# Reading a nanobody interface, one mutation at a time

The target is the ABM domain-containing protein from Verrucomicrobiales.

Target sequence: MVFVNLQLRIKKGLESEFIEELNVLLKETRAYEGCHAVYFIQNQDDPSNLEFCSKWDSRQHYENYLQWRIDSGILEDVSNRYGDGDPVWRYFDLVSEF

Starting binder, a nanobody numbered sequentially along its chain: EVQLAESGGGLVEPGGSLRLSCAASGRFLFLYTMGWGRQAPGKQRELVATITHVGTTNYVDSVKGRFTISRDNAKNTVYLQMNSLKPEDTAVYYCNAARSGARRGGPESWGQGTQVTVSS

Co-folded model of the target and the binder:
């Protein structure tokens, strides 16, 4: 199991539109091979910071999904329209669950 | 839009090793497949190794097992570890950035190149 955190910076004033569009895309993400959970979260103190936290069978399962999104061209399109900085990926082992 | 700067070339004896580095700058570099090409005197430039954002690699047969491409996404840097170098590896080595996926065959960016010379 891997937890993947993706940190984004979104253009000011476009956060709500971004959320609406990504909510459609995230249904496909949740259905992708190896995906167990997707949380789309927004920083309460800095609303232009939005993030995904997702749980996958393995890092390879997530990387297959990410490559599929890159290959489709949708990430280029979304990044150009909404992005205000490069995304940051972080990958975590599940140490404990309570 | 992507700028590429190579380093690490030099003169080395047959059987030796070199590590090339490529510093990339630009926006949304995760959208790019990075790579190394080389151009020997009198020959066309050829890609010899590529690596995607997620670490999927490809090599031409002539360098398989001897060259290793790697990518540090946090530093936007691509490396080529060249081992067991042969005189036929003598070339100018260029860093390459190309759009991944559906944009294959689209615009590419190339660096200025770094000379690798393998001779006694």
């Amino acid at each position: 199991m891997v937890f993947v955190n993706l940190q984004l910076r979104i253009k000011k004033g476009l956060e709500s539109e971004f959320i609406e569009e990504l909510n459609v895309l995230l249904k496909e993400t949740r259905a992708y091979e190896g995906c167990h959970a997707v949380y789309f979260i927004q920083n309460q103190d800095d609303p232009s910071n939005l993030e995904f936290c997702s749980k996958w069978d393995s890092r390879q399962h997530y990387e297959n999904y990410l490559q599929w999104r890159i290959d489709s061209g949708i990430l280029e399109d979304v990044s150009n329209r909404y992005g205000d900085g490069d995304p940051v990926w972080r990958y975590f082992d599940l140490v404990s669950e309570f | 839009e992507v700028q590429l700067a190579e380093s690490g070339g030099g003169l080395v004896e047959p059987g030796g090793s070199l590590r090339l580095s490529c510093a990339a700058s630009g926006r949304f570099l995760f959208l790019y497949t990075m790579g190394w090409g080389r151009q020997a005197p009198g020959k066309q430039r050829e890609l010899v190794a590529t690596i995607t954002h997620v670490g999927t690699t490809n090599y031409v047969d002539s360098v398989k097992g001897r060259f290793t491409i790697s990518r540090d996404n946090a530093k936007n840097t691509v490396y080529l570890q060249m081992n067991s170098l042969k005189p036929e590896d003598t070339a100018v080595y260029y860093c390459n950035a190309a759009r991944s996926g559906a944009r294959r065959g689209g615009p590419e960016s190339w660096g200025q190149g770094t000379q690798v010379t393998v001779s006694s």

Every structure, contact and verdict on binding below is inferred from computed models; none has been measured in a laboratory.

## Val54→Lys

Val54 sits in the binder's CDR2, where it lies against Glu63, Leu66 and Gln67 on a target helix. What happens when this small nonpolar side chain becomes a long, positively charged one?

The mutant comes out far behind the starting design in the prediction, so the starting design remains the baseline. The model no longer settles on a trustworthy placement for Lys54, and no new contacts can be read. A likely reason is that a charged group is a poor replacement for valine's nonpolar contact with Leu66, even with the acidic Glu63 nearby.

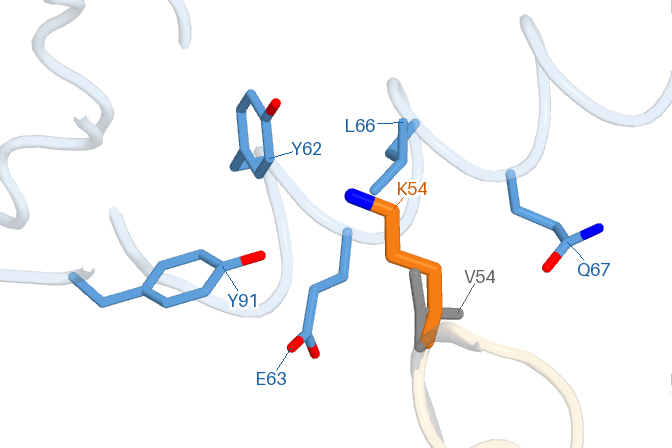
Close-up of Val54→Lys laid onto the earlier design's pose, with the old side chain in gray, the new one in orange and target residues Tyr62, Glu63, Leu66, Gln67 and Tyr91 in blue. Only one of the repeated predictions is pictured each time, with dashes for its possible hydrogen bonds; the text follows the consensus of the predictions, so the two can differ.

## Phe30→Tyr

Phe30, in CDR1, touches the target's Ile70, Leu75, Pro87 and Trp89, a mostly greasy group. Tyrosine keeps the aromatic ring and adds a hydroxyl. Does the addition help?

The calculation disfavors it, by a plain margin, and the baseline stands. Tyr30 keeps Leu75, Pro87 and Trp89, reaches Ser79 and Asp86, and gains a hydrogen bond to Ser79. It loses Ile70, however. Elsewhere, the binder's Phe28 gives up its contact with Gly83, and Arg103 its salt bridge with Glu76. The added polar group probably fits this nonpolar patch less well, and one new hydrogen bond does not appear to make up the difference.

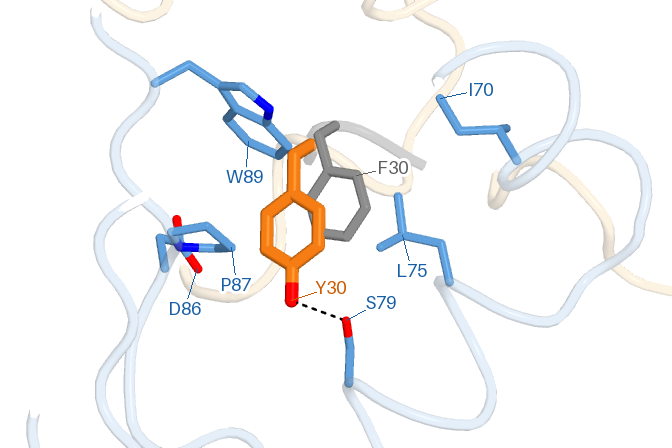
Close-up of Phe30→Tyr, with target residues Ile70, Leu75, Ser79, Asp86, Pro87 and Trp89.

## Phe30→Lys

The same phenylalanine, with the same four target neighbors, can also be swapped for lysine. Could a flexible, charged chain do the work of the ring?

This mutant is expected to be a much weaker binder than the baseline, which is kept. Its modelled pose is too uncertain to show what Lys30 would touch. The inference is simple: a positive charge is badly matched to a surface made of Ile70, Leu75, Pro87 and Trp89.

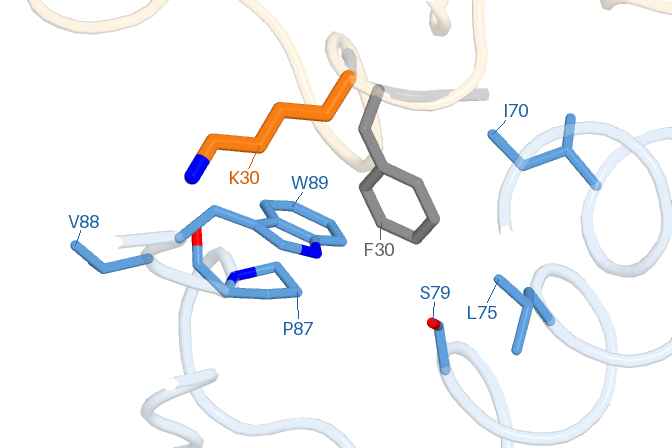
Close-up of Phe30→Lys laid onto the earlier design's pose, with target residues Ile70, Leu75, Ser79, Pro87, Val88 and Trp89.

## Phe28→Ser

Phe28 is another CDR1 aromatic. Its ring rests on the target's Ser79 and Gly83, while its backbone hydrogen-bonds to Asp86. Serine is small and polar. Is the backbone bond enough to hold this corner of the interface?

Apparently not: the mutant is a far poorer predicted binder, and the baseline is unchanged. With Ser28 in place, the model offers no dependable arrangement of the contacts. Serine has too little bulk to replace the surface that phenylalanine covers, which probably accounts for much of the loss.

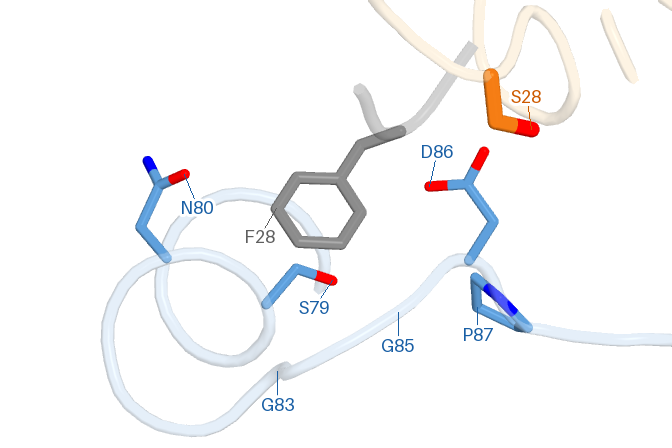
Close-up of Phe28→Ser laid onto the earlier design's pose, with target residues Ser79, Asn80, Gly83, Gly85, Asp86 and Pro87.

## Phe30→Ile

Back at Phe30, which meets Ile70, Leu75, Pro87 and Trp89, isoleucine offers a different test. It is nonpolar like phenylalanine, but smaller and without a ring. Is greasiness all that this position needs?

The prediction puts this mutant far behind, and the baseline holds. No reliable set of contacts emerges for Ile30. Since it carries neither charge nor polar group, the missing size and aromatic character are the likelier explanation.

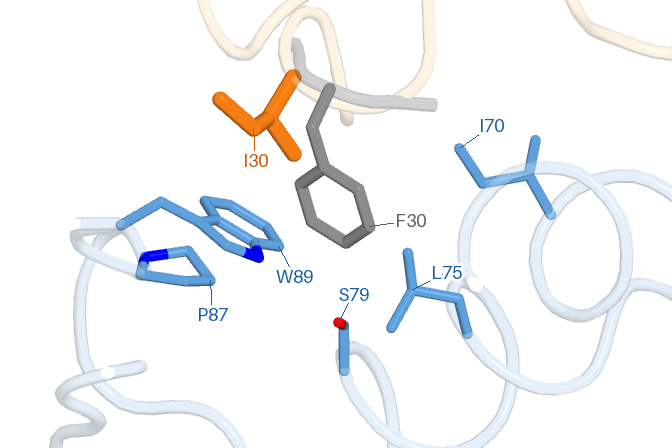
Close-up of Phe30→Ile, with target residues Ile70, Leu75, Ser79, Pro87 and Trp89.

## Leu31→Tyr

Next along CDR1, Leu31 lies against Leu75 and Glu76 on a target helix. Tyrosine is larger, aromatic and partly polar. Does the extra size bring extra contact?

The calculation strongly disfavors the mutant, and the baseline stays in place. Tyr31 has no placement the model can support with confidence, so any added contact remains unseen. Perhaps the bulkier, more polar side chain cannot be accommodated where leucine fits beside Leu75.

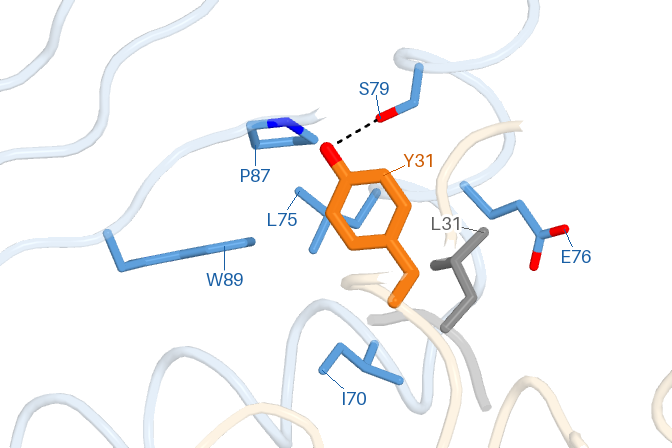
Close-up of Leu31→Tyr, with target residues Ile70, Leu75, Glu76, Ser79, Pro87 and Trp89.

## Phe30→Lys with Leu31→Phe

Two neighbors now change together. Phe30, on Ile70, Leu75, Pro87 and Trp89, becomes lysine; Leu31, on Leu75 and Glu76, becomes phenylalanine. Can an aromatic ring at position 31 stand in for the one removed at position 30?

The double mutant is expected to bind far more weakly than the baseline, which is retained. Neither new side chain has a pose worth interpreting. Lys30 alone was already predicted to be very damaging, so the charge there is a sufficient explanation. What Phe31 would do by itself cannot be told from this pair.

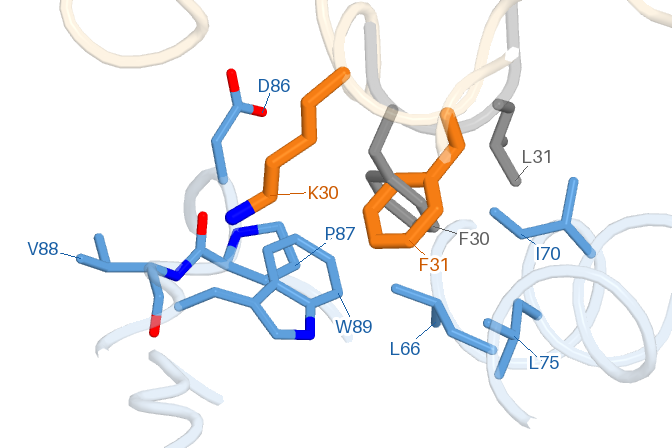
Close-up of Phe30→Lys with Leu31→Phe laid onto the earlier design's pose, with target residues Leu66, Ile70, Leu75, Asp86, Pro87, Val88 and Trp89.

## Val54→Asp with Ser100→Gly

Val54, against Glu63, Leu66 and Gln67, now becomes negatively charged aspartate. At the same time Ser100 in CDR3, which has only marginal contact with the target's Ile70, becomes glycine. How does the pair fare?

It comes out far behind in the prediction, leaving the baseline as it was. The contacts of both new residues are left unresolved. Aspartate would bring a negative charge close to the target's own acidic Glu63, a plausible source of repulsion, but the two mutations arrive together and their effects cannot be separated.

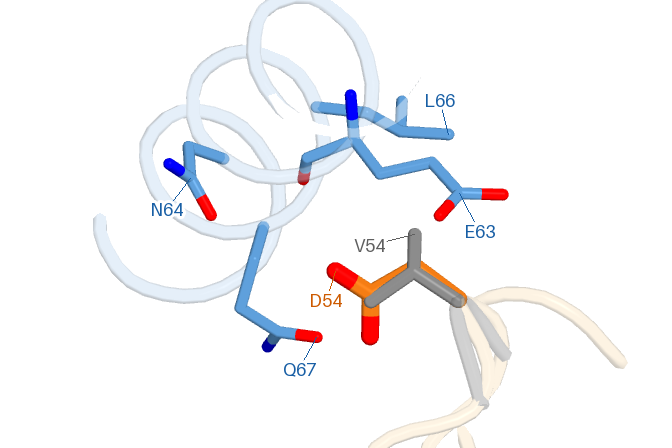
Close-up of Val54→Asp laid onto the earlier design's pose, with target residues Glu63, Asn64, Leu66 and Gln67.

## Phe28→Trp with Thr33→Val

Phe28 touches Ser79 and Gly83 and bonds through its backbone to Asp86. Here it becomes tryptophan, a larger aromatic with a polar NH group. Thr33, also in CDR1 but without a steady target contact, becomes valine. Does the pair improve on the baseline?

Yes, it is a better predicted binder by a plain margin, and it becomes the new baseline. Trp28 keeps its predecessor's contacts, spreads over Gly85, Asp86 and Pro87, and adds a hydrogen bond to Asn80. Val33 still makes no steady contact. The larger aromatic surface is a reasonable explanation, though no mutant tests either mutation alone, so the credit stays with the pair.

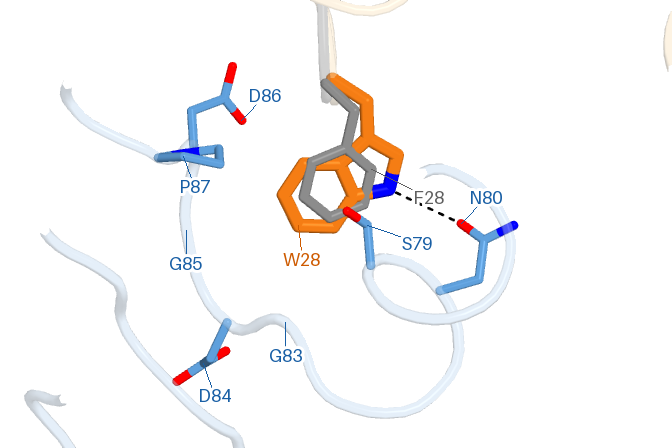
Close-up of Phe28→Trp, with target residues Ser79, Asn80, Gly83, Asp84, Gly85, Asp86 and Pro87.

## Thr52→Arg

Thr52, in CDR2, only grazes the target's Gln67. Arginine is much longer and positively charged, and acidic Asp71 is on the same target helix. Is the longer reach useful?

The calculation favors the mutant, which takes over as the baseline. Arg52 rests on Gln67 and forms a salt bridge with Asp71. Opposite charges attract, so this likely explains the gain over a threonine that did very little.

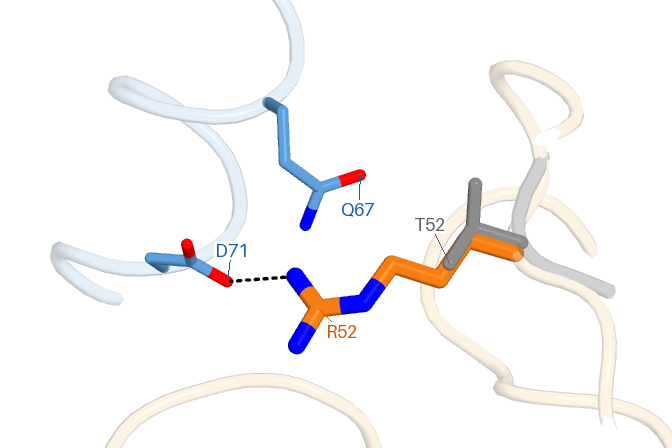
Close-up of Thr52→Arg, with target residues Gln67 and Asp71.

## Val54→Asn

Val54 still lies on Glu63, Leu66 and Gln67. Asparagine is polar but, unlike lysine or aspartate, uncharged. Does this milder change work?

The mutant is expected to be a weaker binder, though not drastically so, and the baseline with Arg52 is kept. Asn54 hydrogen-bonds to Asn64 and, through its backbone, to Gln60 and Gln67. It still touches Glu63 and Gln67 but loses Leu66. Nearby, His53 gains Ile70 and a backbone hydrogen bond to Gln67, while Trp28 picks up a contact with Asn80 but loses its hydrogen bond there, along with Gly83 and Gly85. The new polar bonds may not fully repay the lost nonpolar contact.

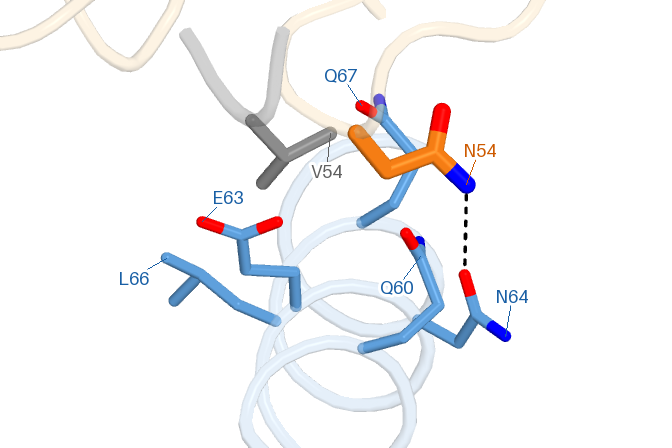
Close-up of Val54→Asn, with target residues Gln60, Glu63, Asn64, Leu66 and Gln67.

## Arg52→Tyr

Arg52 now holds Gln67 and a salt bridge with Asp71. Tyrosine would give up that charge for an aromatic ring. Is the salt bridge too valuable to lose?

The prediction says otherwise: the mutant comes out ahead, and Tyr52 joins the baseline. Tyr52 itself touches only Gln67. In CDR3, however, Ser100 now hydrogen-bonds to Asp71, and Arg103 touches Gly73 and hydrogen-bonds to its backbone. These gains may offset the lost salt bridge, with Asp71 still engaged by a different binder residue.

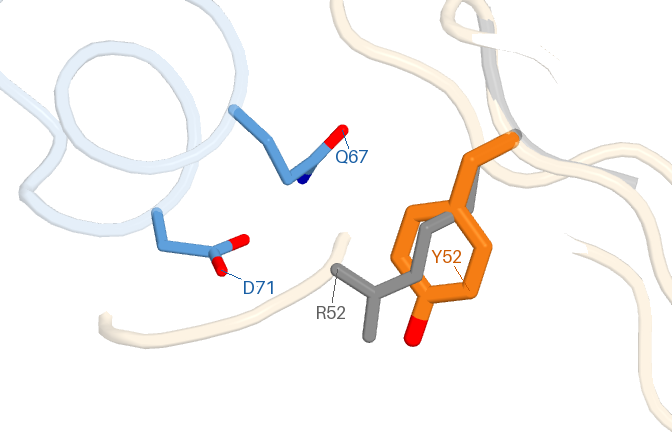
Close-up of Arg52→Tyr, with target residues Gln67 and Asp71.

## Arg104→Lys

Arg104, in CDR3, makes no steady contact with the target. Lysine preserves its positive charge. Should such a conservative change at a quiet position matter?

It does, at least in the model: the mutant is a poorer predicted binder, and the baseline remains. Lys104 is equally out of contact. The visible difference is next door, where Arg103 loses both its interactions with Gly73 and its salt bridge with Asp77. That fits the weaker result, but the contacts do not show why changing residue 104 disturbs its neighbor.

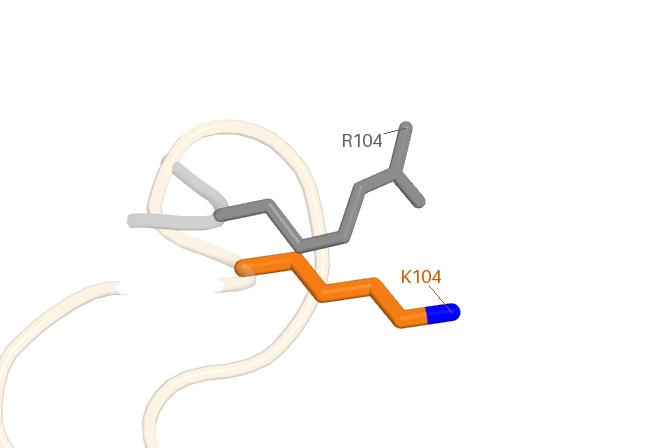
Close-up of Arg104→Lys, where no target residue is close enough to be drawn.

## Val54→Asn with Gly105→Glu

Val54, on Glu63, Leu66 and Gln67, again becomes asparagine, now alongside Tyr52. Gly105, a CDR3 residue without steady target contact, becomes glutamate. What does the pair do?

It falls far behind the baseline in the prediction and is not carried forward. Asn54 bonds to Asn64, Gln60 and Gln67 as before, the last two through its backbone, and again misses Leu66. Glu105 touches nothing steadily. Trp28 loses its hydrogen bond to Asn80 and its contact with Gly83; His53 gains Ile70 and a backbone bond to Gln67 but loses Trp89. Those losses may contribute, but this pair alone cannot assign the blame.

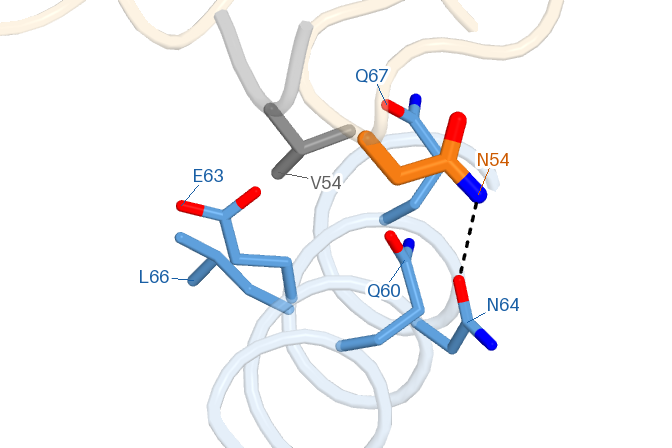
Close-up of Val54→Asn, with target residues Gln60, Glu63, Asn64, Leu66 and Gln67.

## Val54→Asn on the Tyr52 baseline

Now the asparagine stands alone, with Gly105 untouched. Val54 has its usual neighbors, Glu63, Leu66 and Gln67. Is Asn54 harmful in this setting?

The calculation finds it roughly level with the baseline, which is kept. Leu66 is lost and the hydrogen bonds to Gln60, Asn64 and Gln67 appear, a trade that may simply balance. The contact changes match those seen when Arg52 was present, so they do not explain why the mutant fell behind then and draws level now. The comparison also suggests that the previous pair's large drop depends on Glu105, alone or in combination with Asn54.

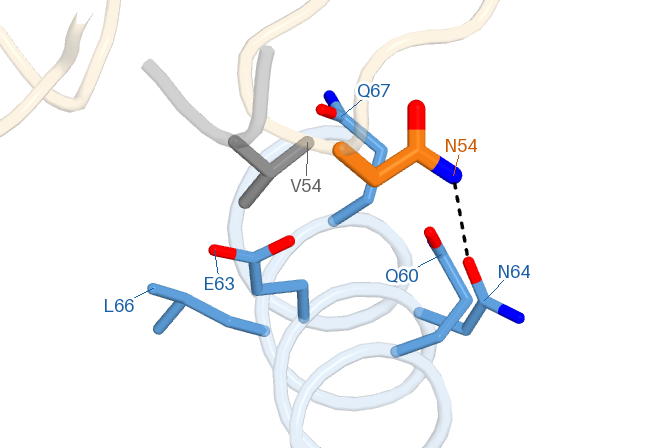
Close-up of Val54→Asn, with target residues Gln60, Glu63, Asn64, Leu66 and Gln67.

## Arg103→Ser

Arg103, in CDR3, forms salt bridges with Glu76 and Asp77, touches Gly73 and hydrogen-bonds to that glycine's backbone. Can short, uncharged serine cover for it?

The mutant is disfavored by the calculation, and the baseline does not change. Ser103 keeps only a hydrogen bond to Glu76. Leu31 also loses Leu75, and Ser100 its bond to Asp71. Losing a positive charge beside two acidic residues is the likely cause.

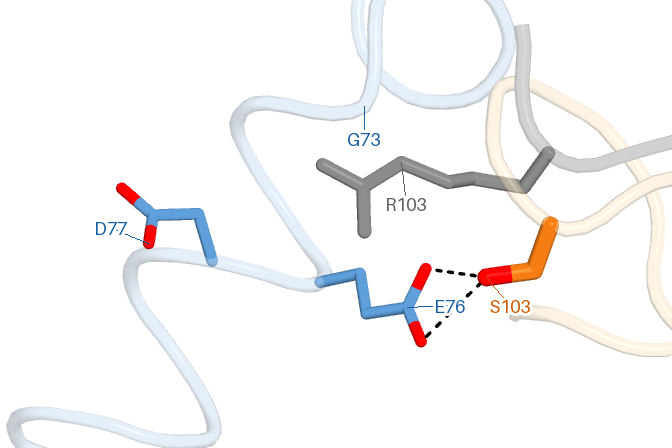
Close-up of Arg103→Ser, with target residues Gly73, Glu76 and Asp77.

## Tyr52→Arg with Gly105→Glu

Tyr52, resting on Gln67, reverts to arginine, while the non-contacting Gly105 becomes glutamate. Does restoring the charge at position 52 help this time?

The pair comes out behind in the prediction, so the baseline stands. Arg52 recovers its salt bridge with Asp71 and keeps Gln67, but Ser100 loses its bond to Asp71 and Arg103 loses Gly73. Arginine had already ranked below tyrosine here, so the reversal may account for some of the drop; Glu105's share is unclear.

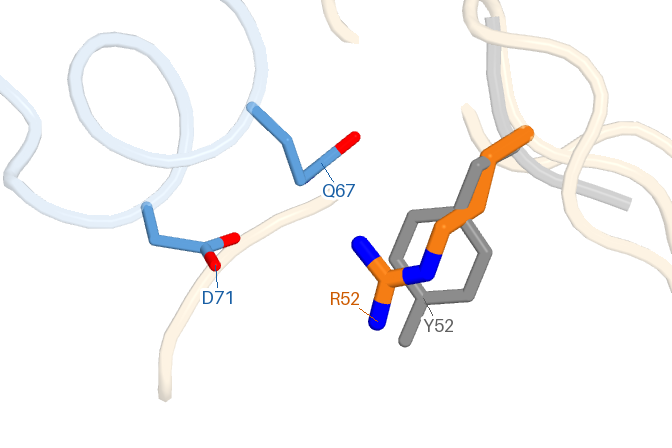
Close-up of Tyr52→Arg, with target residues Gln67 and Asp71.

## The final design

The overall best is the baseline carrying Trp28, Val33 and Tyr52. It is predicted to be a far better binder than the starting design.

Final binder sequence: EVQLAESGGGLVEPGGSLRLSCAASGRWLFLYVMGWGRQAPGKQRELVATIYHVGTTNYVDSVKGRFTISRDNAKNTVYLQMNSLKPEDTAVYYCNAARSGARRGGPESWGQGTQVTVSS

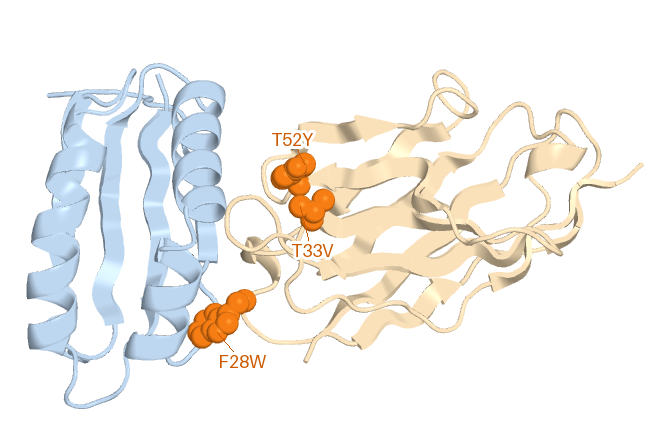
The whole final complex, with the target in pale blue, the binder in pale orange, and the side chains that differ from the start as orange spheres.

## What this target wants from a binder

The predictions favor an aromatic CDR1. Position 30 calls for phenylalanine against Ile70, Leu75, Pro87 and Trp89: a hydroxyl costs something, while lysine or the smaller isoleucine costs a great deal. Position 28 wants bulk over the loop from Gly83 to Pro87. Serine fails there in the model, and tryptophan looks best, though it was only tried with Val33. Leucine is the safest choice at 31, since tyrosine is strongly disfavored and phenylalanine was never tested alone.

In CDR2, tyrosine at 52 is preferred to arginine, and arginine to threonine. Position 54 suits small, uncharged side chains: valine is never beaten, asparagine ranges from level to weaker, and lysine is strongly disfavored. Aspartate also looks poor, but it was only tested beside another mutation.

In CDR3, the target's acidic Glu76 and Asp77 favor keeping arginine at 103. Residues without direct contact still deserve care: even Arg104→Lys is predicted to weaken binding, and glutamate at 105 appears only in mutants that fall behind. Above all, the models advise against placing charge on the greasy patch around Trp89, and against judging a mutation only by the bonds it makes itself.